Interviewer: What chemical problem does this site pose for a binder?

Designer: It mixes greasy, charged and backbone surfaces. The target is the molybdenum-pterin-binding protein MopA from Alphaproteobacteria, possibly just one domain of it. Its helices present a tryptophan, a tyrosine and aliphatic side chains beside arginines and a glutamate, with strands and a glycine-rich loop nearby. A binder has to cover the nonpolar parts while leaving the polar groups with partners or with water. Everything said here about binding, structures and outcomes alike, comes from computational prediction rather than measurement.

Interviewer: The target sequence is: MTKMRLTIRLDANGNPLLGHGKIRLLEQIGETGSISAAARAMGMSYRRAWLLVEAMNTAFTHPLVSARPGGGGGAGLSPEGEAVLRLYREIEDAARAAAAGPLETLAGMCSSPP

The starting design, a 71-residue minibinder, is: SNAILTPEQRRAIIEQFLDLLLALEAKYVGGPNPSEEQFEKFYEDLSRQIRKHIKHRALRDKFLTFVRFIA

Predicted complex (target, then binder):
């Protein structure tokens, strides 16, 4: 049976803004409180993590990733980062609901594994 | 210095930082279960290398801010 997954990329003014990788990184930072732990959970290098965080913190008026409260190191989501994550998930849920029929039809058109 | 950089100059400095990050990650915390002591050595050496090799003040400060995030 073909498994279908909807992945959504949001562009702003013709430039990449948000996608699966950036959203997963935000989720992992919020859950773990650390970019190092988030990167390890995703099998992601710190180089890649820096690039994704830099892109997000440049694309939005306020940074999405900020220092953890309490000052002992680590990272967390700013209020804006939490809002972006919530809004992205709302968009995903709405899109998935609307696309369920067409996705099922496309799944029926896929090749069967040998 | 804090000179205005061309896009190519800025990218070169960012690549220098990213190379340090990759190398020091492998050196100190590349194994499966890094200890707190290994992370401390990683942060300290990375900070030291950034200050030593990255002379552009604004980019250096940006890179040092990221070091705090990976702690």
């Amino acid at each position: 049976m073909t498994k279908m997954r909807l992945t959504i990329r949001l562009d702003a003014n013709g430039n990449p803004l948000l996608g699966h990788g950036k959203i997963r990184l935000l989720e992992q930072i919020g859950e773990t409180g650390s970019i190092s732990a988030a990167a390890r959970a995703m099998g992601m290098s710190y180089r890649r993590a820096w690039l994704l965080v830099e892109a997000m913190n440049t694309a939005f008026t306020h940074p999405l990733v900020s220092a953890r409260p309490g000052g002992g190191g680590g990272a967390g989501l700013s209020p804006e980062g939490e809002a972006v994550l919530r809004l992205y998930r709302e968009i995903e849920d709405a899109a998935r609901a609307a696309a369920a029929g067409p996705l099922e039809t496309l799944a029926g058109m896929c090749s069967s594994p040998p | 210095s804090n000179a205005i950089l061309t896009p190519e100059q800025r990218r070169a400095i960012i690549e220098q930082f990213l190379d340090l990050l990759l190398a020091l990650e492998a050196k100190y915390v590349g194994g499966p279960n890094p200890s707190e002591e290994q992370f401390e050595k990683f942060y300290e050496d990375l900070s030291r290398q950034i200050r030593k090799h990255i002379k552009h003040r604004a980019l250096r400060d940006k890179f040092l801010t990221f070091v705090r995030f990976i702690a």

How do they fit together?

Designer: The binder's first helix lies against target Y46, R47, W50 and L51, and its second touches target R40 and Y46. The third runs past target E54 and W50 toward I35, the strands and the loop. Each trial makes one or more substitutions in the current lead, the best design so far, and is judged against it.

Interviewer: Trial 1 is E25Q, in the first helix. How does it fare?

Designer: It scores far below the start. E25 rests against target Y46 and hydrogen bonds to its backbone, whereas the variant cannot be placed reliably on the target. Glutamine has the same reach without the charge, and generally accepts hydrogen bonds less strongly. The starting interface may be sensitive to that difference.

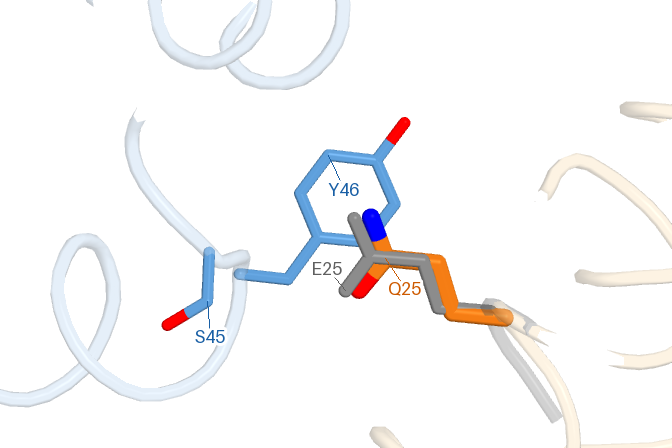
E25Q is laid onto the earlier design's pose near target S45 and Y46, with the old side chain gray, the new one orange and target residues blue. Throughout, dashed lines are the polar contacts of just the one model drawn; only those that persist from model to model count as bonds in the text.

Interviewer: What about F66Y, in the third helix, for trial 2?

Designer: By the model, that variant is far less likely to bind. F66 sits against target I35 and W50, and with tyrosine no dependable arrangement emerges. The only addition is a hydroxyl, so I infer that this nonpolar spot has no room or no partner for it.

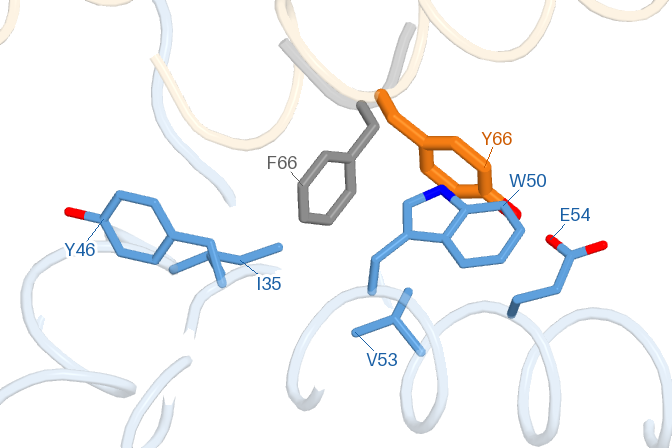
F66Y is laid onto the earlier design's pose among target I35, Y46, W50, V53 and E54.

Interviewer: Trial 3 combines L18Y in the first helix with F69Y in the third.

Designer: The pair scores far below the start, which remains the current lead. L18 nestles among target R47, W50 and L51. F69 covers target I35, V65, S66, A67 and A75, and makes a backbone hydrogen bond with I35. The variant's position is uncertain. Either tyrosine could crowd its surroundings, but their effects cannot be separated.

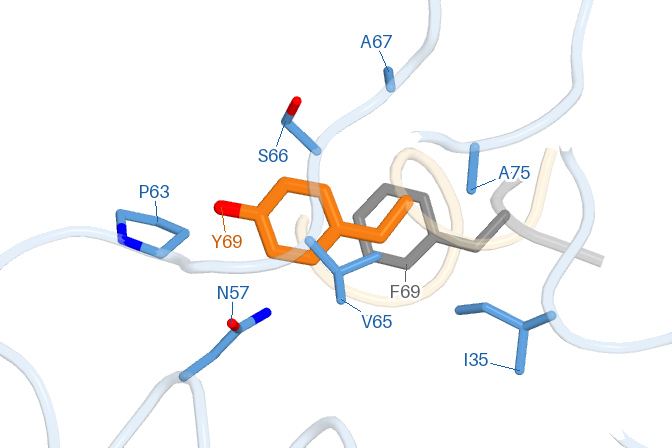
F69Y is shown with target residues including I35, V65, S66, A67 and A75.

Interviewer: And L22D, in the first helix, for trial 4?

Designer: This design is far more likely to bind, by the model, and becomes the current lead. L22 has no consistent contact with the target, while D22 lies against target R47 and forms a salt bridge with it. Binder I70 also gains contact with target Y46. The likely explanation is that a short acidic side chain supplies the opposite charge just where the arginine can reach it, which leucine cannot do.

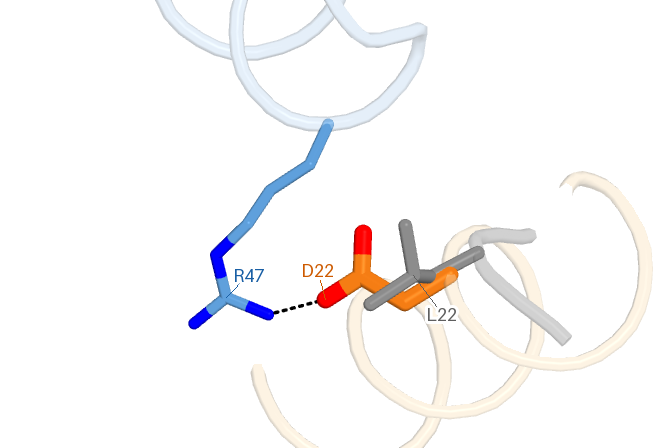
L22D is shown beside target R47.

Interviewer: Trial 5 makes two substitutions in the first helix, R10H and L18W.

Designer: Together they score far below the current lead. There, R10 forms a salt bridge with target E54, and L18 fits against target R47, W50 and L51. The variant yields no trustworthy complex. Histidine is shorter than arginine and mostly neutral, and tryptophan may be too bulky. Both aromatic replacements of L18 come with another substitution, so crowding there is only a suspicion.

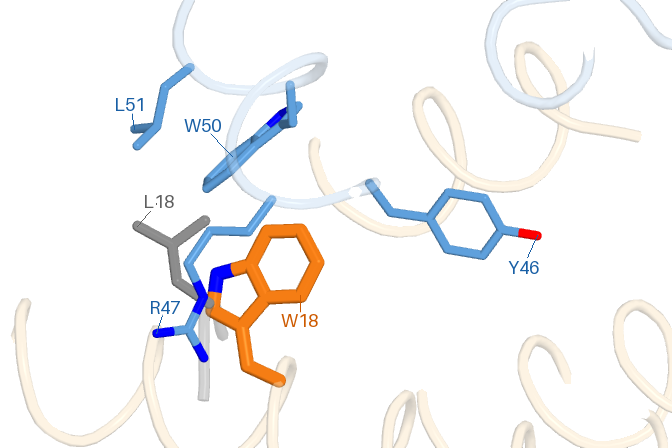
L18W is shown with target Y46, R47, W50 and L51.

Interviewer: What does F66I do in trial 6?

Designer: It makes binding far less likely, by the model. In the current lead, F66 touches target I35, A49 and W50, but the isoleucine variant has no convincing placement. Since isoleucine is also nonpolar, greasiness alone seems insufficient. Taken with F66Y, this suggests a need for a flat ring without a polar tip.

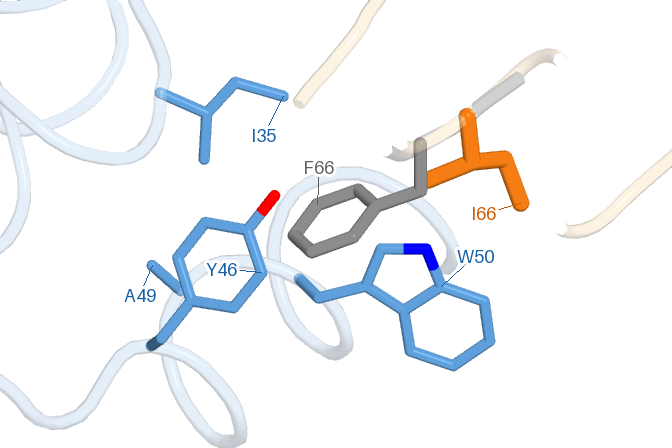
F66I is shown with target I35, Y46, A49 and W50.

Interviewer: Trial 7 is F17W, in the first helix.

Designer: It scores about level with the current lead, so F17 stays. Either ring lies against target W50. There is apparently room for the larger one, but it finds no additional partner.

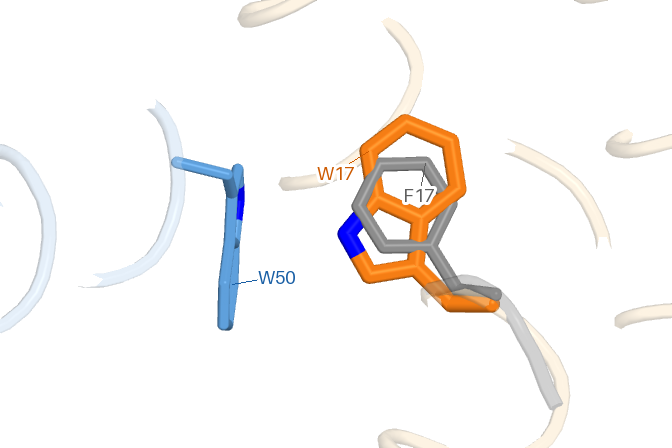
F17W is shown beside target W50.

Interviewer: How do E25D and F66A fare together in trial 8?

Designer: They score far below the current lead. Aspartate shortens the side chain that reaches the backbone of target Y46, and alanine removes the ring that meets target I35, A49 and W50. The predicted complex is too uncertain to show new contacts. Losing the ring would fit the other results at position 66, but E25D may contribute too.

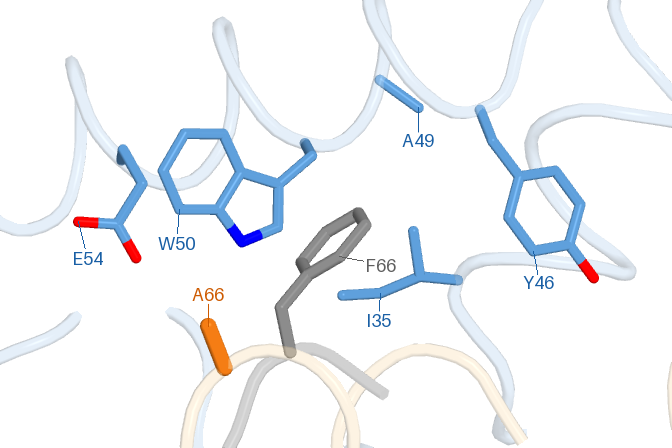
F66A is shown with target I35, Y46, A49, W50 and E54.

Interviewer: Trial 9 is F69M.

Designer: The model finds it more likely to bind, and it joins D22 in the current lead. M69 keeps the backbone hydrogen bond with target I35 and still covers target V65, S66, A67 and A75, though it no longer packs against I35. Binder I70 gains packing and a backbone-to-backbone hydrogen bond with target S36, and binder R68 bonds to the backbone of the target's own R68. Binder F39 loses contact with target R40. Flexible methionine may let the end of the helix settle more closely onto the target.

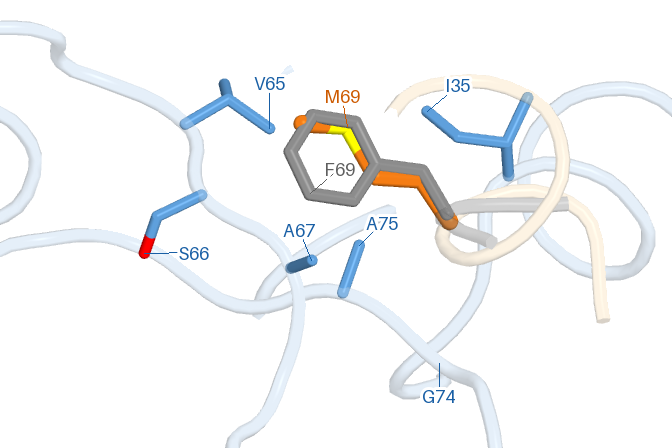
F69M is shown with target I35, V65, S66, A67, G74 and A75.

Interviewer: Trial 10 pairs F39Q, in the second helix, with A71K, at the binder's tail.

Designer: The predicted chance of binding is essentially unchanged, and neither is kept. F39 only grazes target S36, R40 and Y46, and Q39 only grazes R40. K71 rests on target G73, which alanine merely brushes. Binder M69 picks up target I35, while binder R68 loses its bond to target R68. These small shifts may cancel, or may simply matter little.

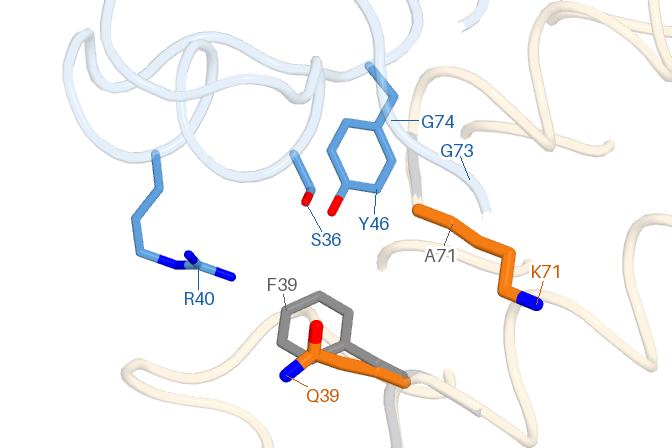
A71K and F39Q are shown with target S36, R40, Y46, G73 and G74.

Interviewer: What happens in trial 11, with I70L at the end of the third helix and A71Q beside it?

Designer: The variant scores above the current lead and replaces it, carrying both forward. Like isoleucine, L70 touches target I35, S36 and Y46 and hydrogen bonds to S36 through its backbone. Q71 only skims target S34, G73 and G74, so the local contacts do not explain the gain. Elsewhere, binder Y43 gains a hydrogen bond to target S36, F39 regains target R40 and M69 meets target I35, while F66 loses target A49. A subtle reseating is plausible, but neither substitution can take the credit alone.

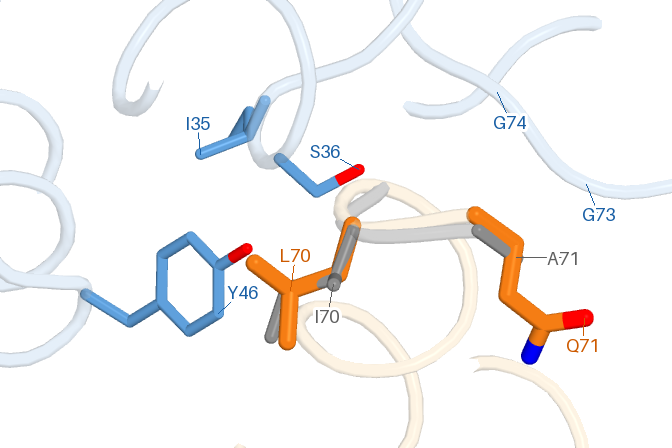
I70L and A71Q are shown with target I35, S36, Y46, G73 and G74.

Interviewer: Trial 12 is R68T, in the binder's third helix.

Designer: It is about as likely to bind as the current lead, by the model, and is not adopted. Both residues hydrogen bond with target G74 backbone to backbone, a link that does not use the side chain.

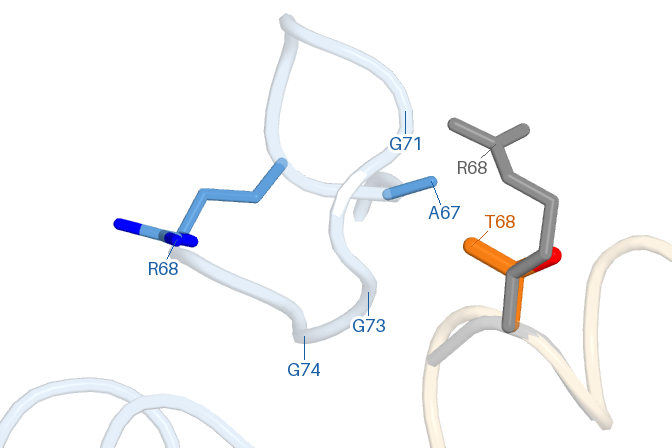
Binder R68T is shown with target A67, R68, G71, G73 and G74.

Interviewer: And R68Q in trial 13?

Designer: That also scores about even, so arginine stays. Glutamine preserves the same bond with target G74. With three quite different side chains performing alike, the backbone is probably what counts here.

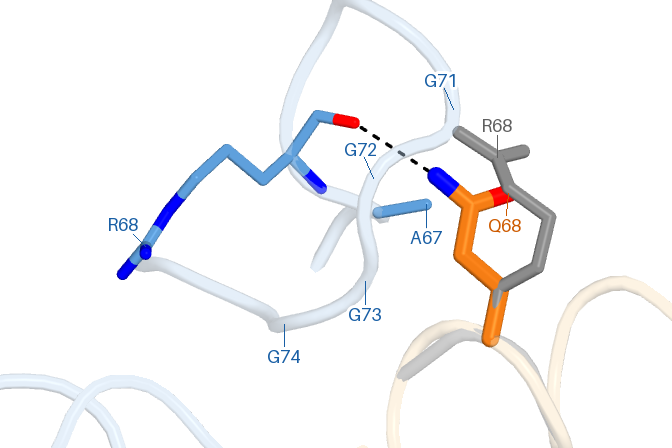
Binder R68Q is shown with target A67, R68 and G71 through G74.

Interviewer: Trial 14 is R57K, also in the third helix.

Designer: The prediction hardly moves, and the current lead stands. Neither residue has a lasting contact with the target, and the positive charge is conserved, so little changes for the interface.

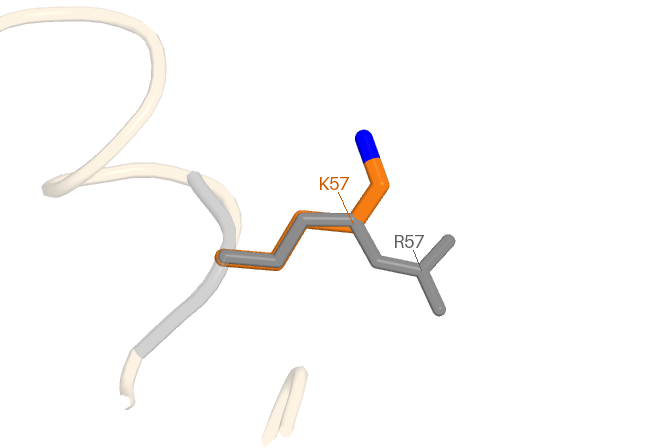
R57K is shown with no target residue close enough to be drawn.

Interviewer: What about R10K in trial 15?

Designer: It scores on a par with the current lead and is set aside. In this lead R10 has only a marginal contact with target E54, and lysine has no regular partner. The salt bridge seen earlier therefore seems dispensable in this design.

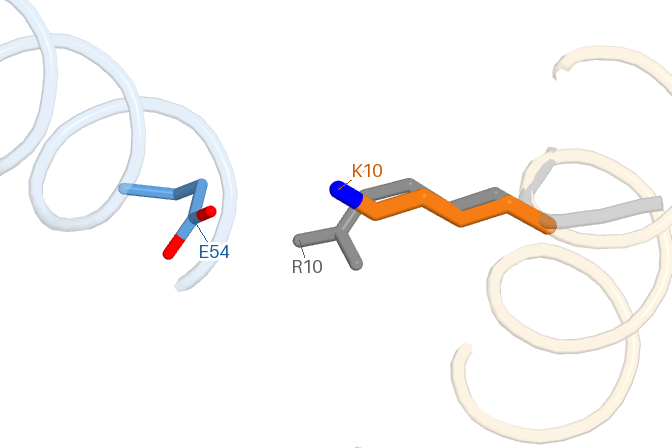
R10K is shown near target E54.

Interviewer: Trial 16 combines E25Q with Q71K.

Designer: By the model, binding is about equally likely, and neither is carried forward. Q25 keeps both the packing against target Y46 and the hydrogen bond to its backbone, while K71 settles against target G73, which glutamine only skims. Yet E25Q alone scores far below the start in trial 1. The contacts acquired since may hold the binder well enough to tolerate a neutral acceptor, although compensation by K71 cannot be excluded.

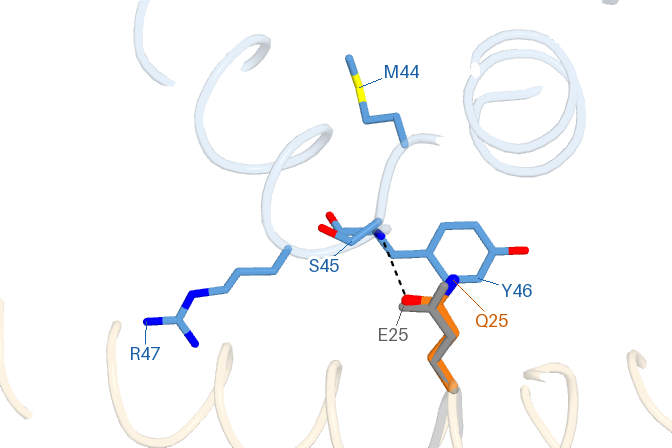
E25Q is shown with target M44, S45, Y46 and R47.

Interviewer: Which design ranks highest overall?

Designer: The one from trial 11, which carries L22D, F69M, I70L and A71Q. It scores far above the start, and its interface is predicted with confidence. Its sequence is: SNAILTPEQRRAIIEQFLDLLDALEAKYVGGPNPSEEQFEKFYEDLSRQIRKHIKHRALRDKFLTFVRMLQ

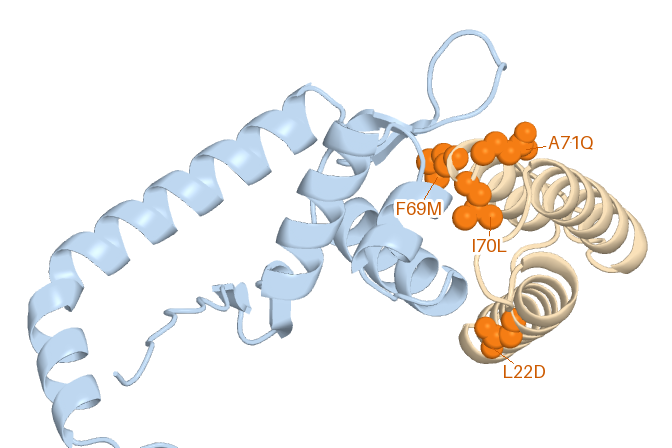
The whole final complex is shown with the target pale blue, the binder pale orange and the side chains that differ from the start as orange spheres.

Interviewer: So what does this target want from a binder?

Designer: The predictions favor a nonpolar core edged with matching charges. Binder I14, F17, L18, F63 and F66 surround target W50, while L21, F42 and L70 cover target Y46. Position 66 favors phenylalanine, whereas 17 also accepts tryptophan. Aspartate at 22 gives the clearest gain, joining D19 against target R47, and K62 pairs with target E54. Position 25 favors a side chain that can hydrogen bond to the backbone of target Y46, with glutamate the safer choice.

At the end of the third helix, the predictions favor methionine over phenylalanine at 69 and an aliphatic residue at 70, with leucine tested only alongside Q71. The backbone of positions 68 to 70 should stay within bonding reach of target G74, I35 and S36. The side chain at 68 looks permissive, and lysine serves as well as arginine at 10 and 57. The predictions argue against adding a hydroxyl or removing the ring at 66. Less certainly, because they appear only in pairs, they also disfavor large aromatics at 18, histidine at 10, aspartate at 25 and tyrosine at 69.